Interviewer: What is the target, and where does the binder sit?

Designer: The target is vertebrate FAM72A. A helical minibinder lies across a largely hydrophobic patch of strands and the loops around it. All structures and binding changes here are computed from a model's assessment of each variant's interface, not measured.

Interviewer: The target sequence is: MSAGSWTFADRCVSVLFCKFCQQVLSSRGMKAVLLADAETDLYSTDLPPTSTVDFIGNCYHTEMCKCKLMNVACLKCGNVVGYHVIAPCKPCLFSCNNGHFWMFHSKAVFGIDRFDSSGMKLLLCS

The starting binder is: PKMTREEFRALHIALAEAINAWQRGEMSAEEFEEFARREGGPELAELVRRLVENPSGDRLEELIEIFRWVNENAEQ

The two are predicted to dock like this:
């Protein structure tokens, strides 16, 4: 068990739903913490949500780094719900929750914390 | 007769808050089921009952089914 009461392994795992049509987007959403902006509300997932979203629009870069990004839209309703990091830059690769390259905007999705396999406690990221 | 858009939005928010409150122990299973019956009638109450009374598993399918029901009752 981690030494602290709120280590990185204490992050809740959530099921994420599209706010516009309530379609399940991911069963493994986790609150993302961005090093550059702690006020940005995002969920991330390490399981590609390719059955529920698709790419929309053109590739772009952020001002903060040279990561190559592309927006994703909900396949059911077509609203933009987040983005995928197509090609992370090296600094972001080391700092961006290794393997969590799919992001969802909290303004476009809502998350419900999941239970673990016992059904009695919340599921935590390990 | 489906919910209006405003009723749907309000139910969506209230239901998410109720689920989180129940998961944290801030609302009993009985209070949660009564909330569901009041807000969505016997169908929503039954779905909530399945969620709270499933003593095994992660209840993921039950959560998904609840929000599927909400979406189906809001469609025009």
């Amino acid at each position: 068990m981690s030494a602290g009461s709120w280590t990185f392994a204490d992050r809740c795992v959530s099921v994420l739903f599209c706010k516009f049509c309530q379609q399940v987007l991911s069963s493994r959403g986790m609150k993302a913490v961005l090093l550059a902006d702690a006020e940005t509300d995002l969920y991330s997932t390490d399981l590609p949500p390719t059955s529920t979203v698709d790419f929309i629009g053109n590739c772009y870069h952020t001002e903060m780094c040279k990561c190559k990004l592309m927006n994703v839209a909900c396949l059911k309703c077509g609203n933009v719900v987040g983005y995928h990091v197509i090609a992370p830059c090296k600094p972001c690769l080391f700092s961006c929750n290794n393997g969590h390259f799919w992001m969802f905007h909290s303004k476009a999705v809502f998350g419900i914390d999941r239970f673990d396999s016992s059904g009695m406690k919340l599921l935590l990221c390990s | 007769p489906k919910m209006t858009r405003e009723e749907f939005r309000a139910l969506h928010i209230a239901l998410a808050e109720a689920i989180n409150a129940w998961q944290r122990g801030e609302m009993s299973a009985e209070e949660f089921e009564e909330f569901a019956r009041r807000e969505g009638g016997p169908e929503l109450a039954e779905l909530v009952r399945r969620l709270v009374e499933n003593p095994s598993g992660d209840r993921l399918e039950e959560l998904i089914e609840i929000f599927r029901w909400v979406n189906e009752n809001a469609e025009q």

Each trial alters the best design so far, the parent sequence. Does the Phe67Tyr variant outperform it at binding?

Designer: No, it is predicted to underperform. Binder Phe67, on helix 4, rests against target Phe17, Phe110 and Ile112. The variant has no reliable placement, but a hydroxyl plausibly suits that oily patch poorly.

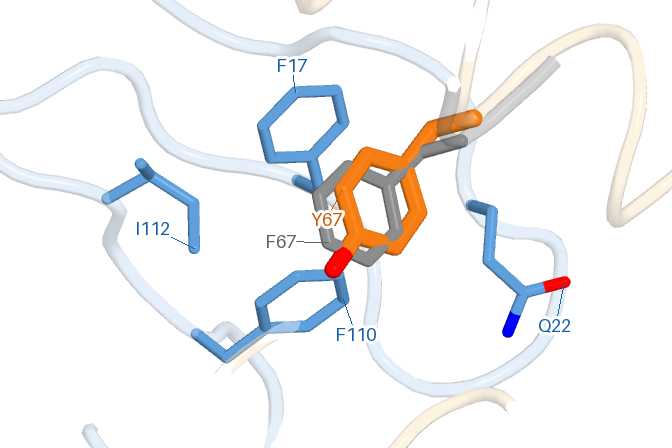
Phe67Tyr near target Phe17, Gln22, Phe110 and Ile112, with the old side chain gray, the new orange and target residues blue. Only one of the repeated predictions is pictured each time, with dashes for its possible hydrogen bonds; the text follows the consensus of the predictions, so the two can differ.

Interviewer: Tell me whether Phe8Arg/Asp58Pro gains or loses affinity.

Designer: It loses predicted affinity. In the parent sequence, Phe8 touches target Gln22 and Asp58 forms a salt bridge with target Arg114. Proline cannot keep that bridge, though the pose is uncertain and either substitution could be responsible.

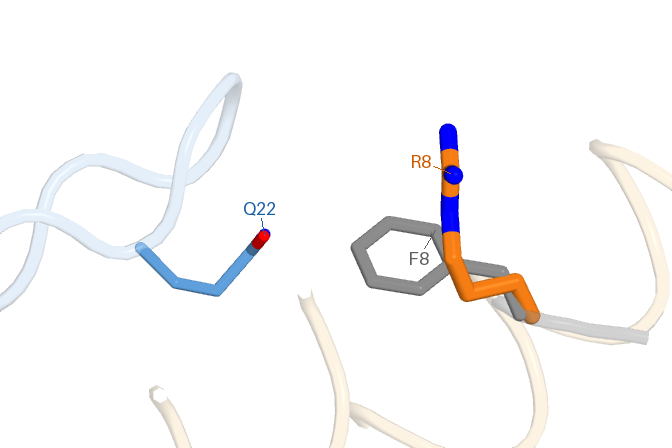
Phe8Arg beside target Gln22, with the variant laid onto the parent sequence's pose.

Interviewer: Assess whether Ser56Thr damages binding.

Designer: It doesn't; modelled binding is about the same. Binder Ser56, in a loop, only grazes target Ser117, so an extra methyl may matter little, although the variant's placement is unsure. Serine stays.

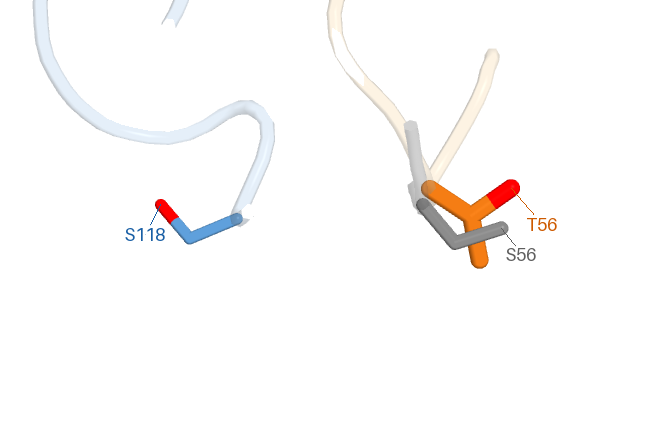
Ser56Thr beside target Ser118.

Interviewer: Does Leu63Ile make this a weaker binder?

Designer: No, a stronger one in the prediction, and Ile63 is carried forward. On binder helix 4, leucine contacts target Ile112, while isoleucine also reaches Phe17. Branching nearer the backbone may fit this surface better. Binder His12 also shifts from target Lys19 to Gln22.

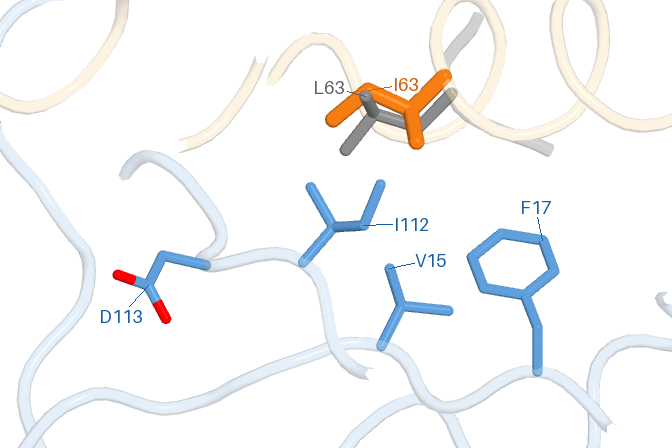
Leu63Ile among target Val15, Phe17, Ile112 and Asp113.

Interviewer: Does Leu60Pro/Ile63Val outperform the parent sequence?

Designer: No, its computed binding is far worse. Binder Leu60 lies against target Val15 and Arg114, and binder Ile63 against Phe17 and Ile112. No dependable pose emerges afterward. Proline may distort helix 4, and valine offers less packing surface.

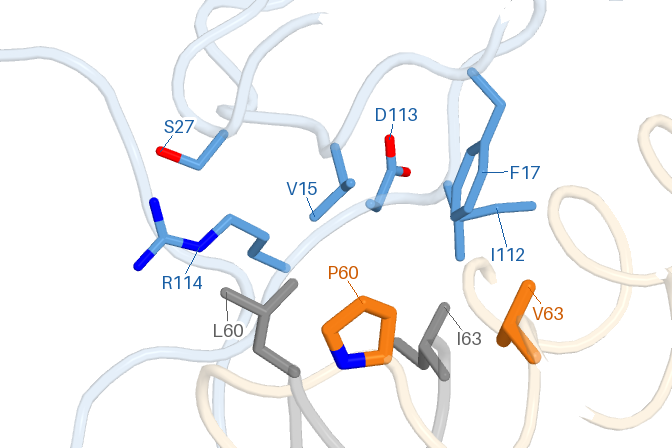
Leu60Pro/Ile63Val near target Val15, Phe17, Ile112 and Arg114.

Interviewer: Does Asp58Ala gain or lose affinity?

Designer: It loses a great deal of predicted affinity. Alanine removes the binder loop's salt bridge to target Arg114, and the complex becomes uncertain. As a lone substitution, it suggests that this charge pair helps anchor the loop.

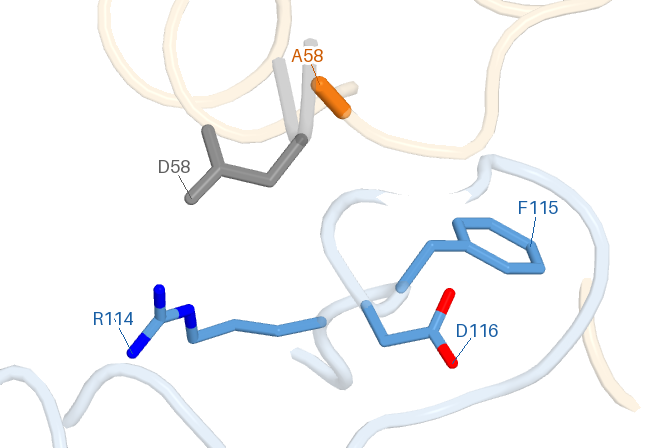
Asp58Ala near target Arg114, Phe115 and Asp116.

Interviewer: Assess whether Arg59Lys/Ile63Arg damages binding.

Designer: It does; modelled binding suffers badly. Binder Arg59 leans on target Phe115 and hydrogen-bonds to the Gly119 backbone. Lysine keeps the charge with less reach, while arginine at 63 brings charge to a hydrophobic contact. Either could hurt, and the new contacts are unresolved.

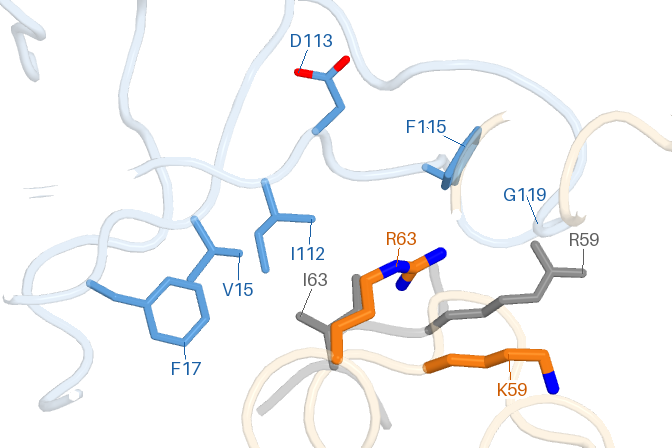
Arg59Lys/Ile63Arg near target Phe17, Ile112, Phe115 and Gly119.

Interviewer: Does Arg59Asp/Phe67His weaken the binder?

Designer: Yes, it is expected to be far weaker. Aspartate is probably too short to cover target Phe115 as arginine does, and histidine is a more polar partner for target Phe17, Phe110 and Ile112. Without a trustworthy pose, both explanations are tentative.

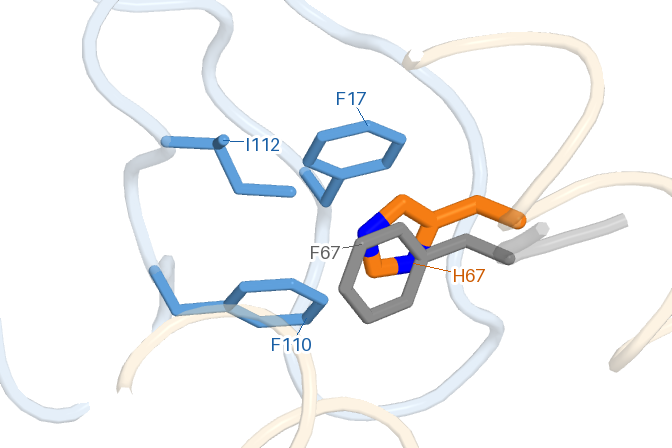
Phe67His against target Phe17, Phe110 and Ile112.

Interviewer: Does Ile13Glu/Phe67Met outperform the parent sequence?

Designer: Yes, it is predicted to, and both substitutions are kept. Ile13, on binder helix 1, has no steady contact, whereas glutamate meets the oppositely charged target Lys19. Flexible, nonpolar Met67 retains phenylalanine's partners, though binder Ile63 loses target Phe17. The gain cannot be assigned to either substitution alone.

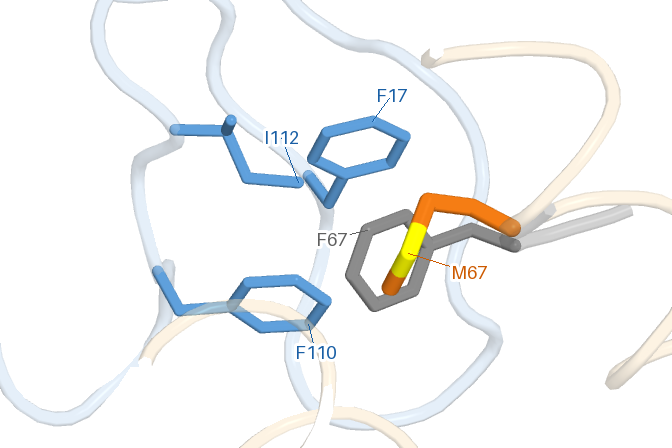
Phe67Met against target Phe17, Phe110 and Ile112.

Interviewer: Tell me whether Phe8Leu/Arg24Tyr gains or loses affinity.

Designer: It loses computed affinity. On binder helix 1, Arg24 forms a salt bridge with target Asp113. Tyrosine hydrogen-bonds there instead and touches target Leu122, perhaps a poor trade for the charge pair. Binder Leu8 also lacks phenylalanine's faint contact with target Gln22.

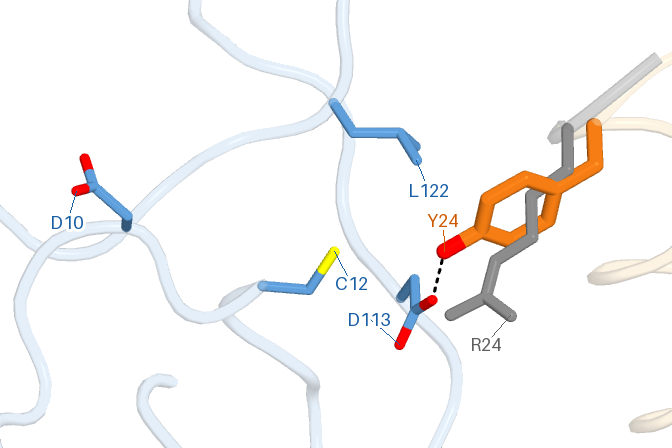
Arg24Tyr near target Asp10, Cys12, Asp113 and Leu122.

Interviewer: Assess whether Ile64Thr/Asn71Gly damages binding.

Designer: It does; predicted binding falls sharply. Binder Ile64 sits against target Val24, while binder Asn71 skims target Cys21, Gln22 and Lys76. The variant cannot be placed reliably. Threonine adds polarity to a hydrophobic contact, and glycine may loosen helix 4.

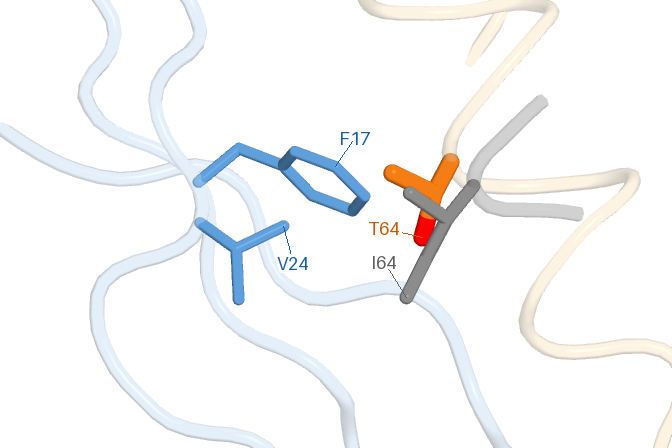
Ile64Thr beside target Phe17 and Val24.

Interviewer: Does Arg9Glu/Ala16Tyr make a weaker binder?

Designer: Yes, weaker in the model. Binder Ala16, on helix 1, fits against target Phe110 and Ile112. Tyrosine also reaches Gly111, but may crowd a close fit. Binder Glu9 loses arginine's light contact with target Lys19 and Gln22. The contacts alone don't explain the decline.

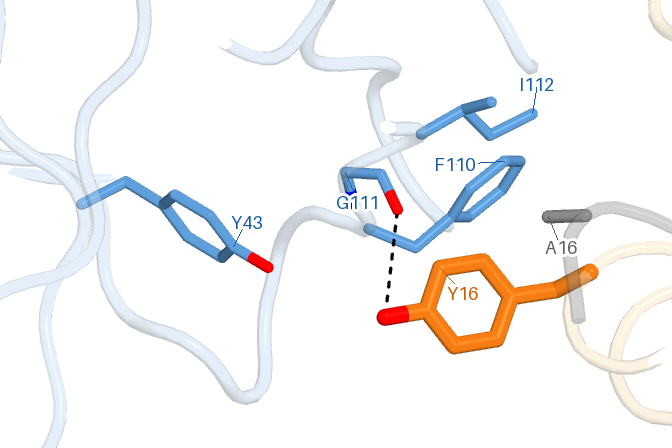
Ala16Tyr near target Tyr43, Phe110, Gly111 and Ile112.

Interviewer: Does Phe8Ala outperform the parent sequence?

Designer: Yes, it outperforms in the prediction and is carried forward. Binder Phe8 only brushes target Gln22 by now, and alanine makes no steady contact, while binder Gln23 gains packing against target Asp113. Shedding an underused ring may let helix 1 settle better, but the cause is unclear.

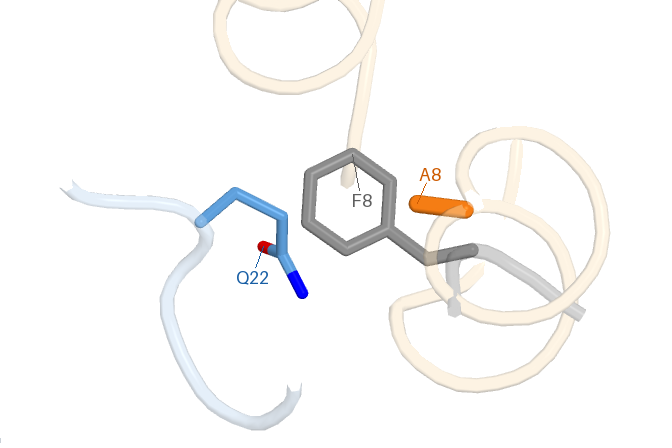
Phe8Ala beside target Gln22.

Interviewer: Does Gln23Asp/Arg59Met gain or lose affinity?

Designer: Its expected affinity drops steeply. Binder Gln23 hydrogen-bonds to the target's Asp113 backbone and lies against Phe115 and Leu122. Aspartate cannot donate that bond and may repel Asp113, while methionine cannot replace arginine's bond to target Gly119. The resulting pose is uncertain.

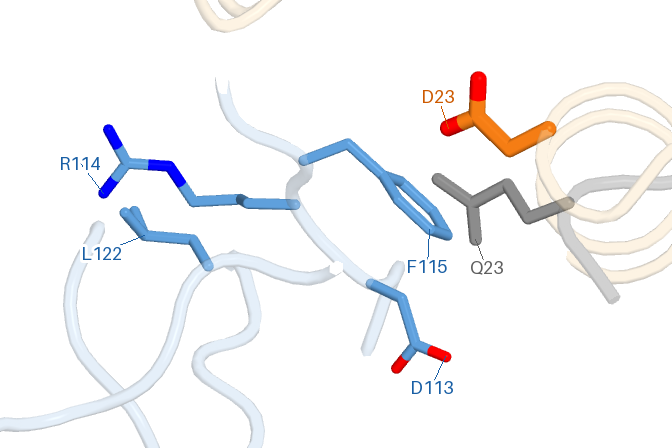
Gln23Asp near target Asp113, Arg114, Phe115 and Leu122.

Interviewer: Assess whether Asn20Leu/Ile63Phe damages binding.

Designer: It does; computed binding suffers. Leucine forfeits binder Asn20's hydrogen bond to the target's Asp113 backbone. Binder Phe63 keeps target Ile112 and adds Phe115, and binder Asn71 gains a bond to target Lys76. However, binder His12 loses target Phe110, and binder Gln23 loses packing on Asp113 and Leu122, suggesting that helix 1 is displaced.

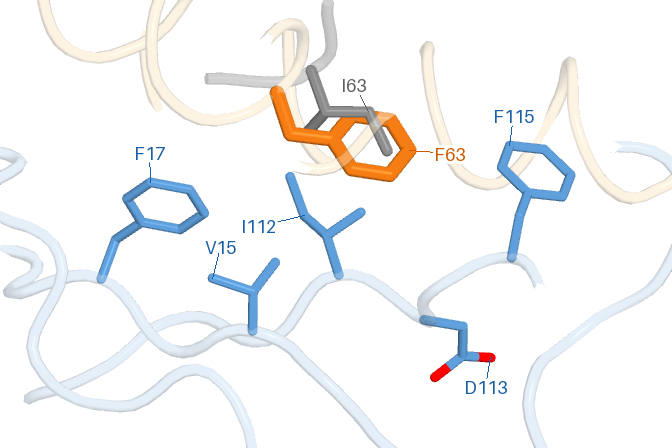
Ile63Phe among target Val15, Phe17, Ile112 and Phe115.

Interviewer: Does His12Ser/Met67Phe make this a weaker binder?

Designer: No, it is predicted to be stronger, and both substitutions stay. Binder Ser12 turns histidine's packing against target Gln22 into a hydrogen bond and still touches Phe110. Binder Phe67 keeps methionine's partners and adds Gln22. Binder Arg5 now bonds to target Gln22 and the Phe20 backbone, perhaps because serine leaves room. These gains apparently outweigh binder Arg9 nearing the like-charged target Lys19 and binder Ile64 losing target Val24.

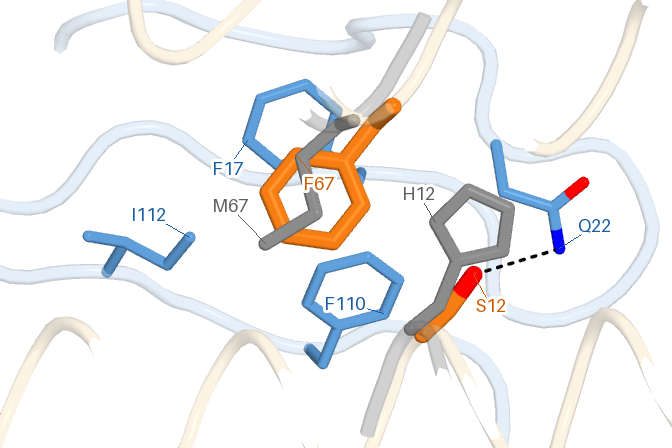
His12Ser/Met67Phe near target Phe17, Gln22, Phe110 and Ile112.

Interviewer: Which design is best overall?

Designer: That variant, which differs from the start by Phe8Ala/His12Ser/Ile13Glu/Leu63Ile. Its predicted binding is far better, with a confidently modelled interface. Its sequence is: PKMTREEARALSEALAEAINAWQRGEMSAEEFEEFARREGGPELAELVRRLVENPSGDRLEEIIEIFRWVNENAEQ

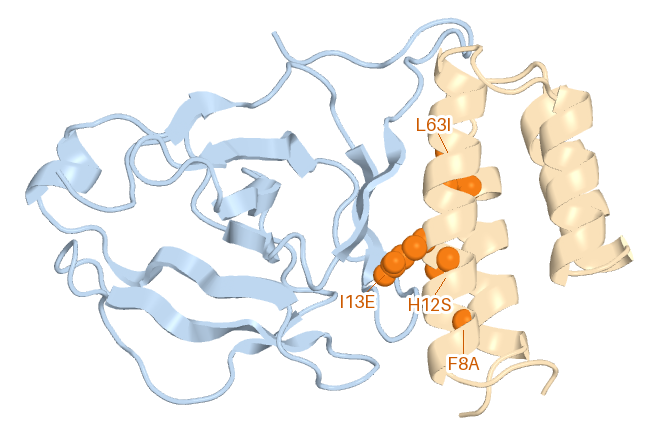
The final complex, with the target pale blue, the binder pale orange and side chains that differ from the start as orange spheres.

Interviewer: So what does this target want from a binder?

Designer: The predictions favor a nonpolar face on helix 4, with Leu60, Ile63, Ile64 and Phe67 covering target Val15, Phe17, Phe110 and Ile112. Methionine also appears tolerated at 67. In the binder's loop, they favor acidic Asp58 opposite target Arg114, and long Arg59 reaching target Phe115 and Gly119.

On helix 1, they favor small residues at 8, 12 and 16, the amides Asn20 and Gln23 bonding to the target backbone around Asp113, and Glu13 forming a salt bridge with target Lys19.

They disfavor removing the charge at 58, putting polar groups or helix breakers on helix 4's hydrophobic face, and trading salt bridges or backbone hydrogen bonds for bulk. Single substitutions support the preferences at 8, 58, 63 and 67; the rest are inferred from paired ones and are less certain.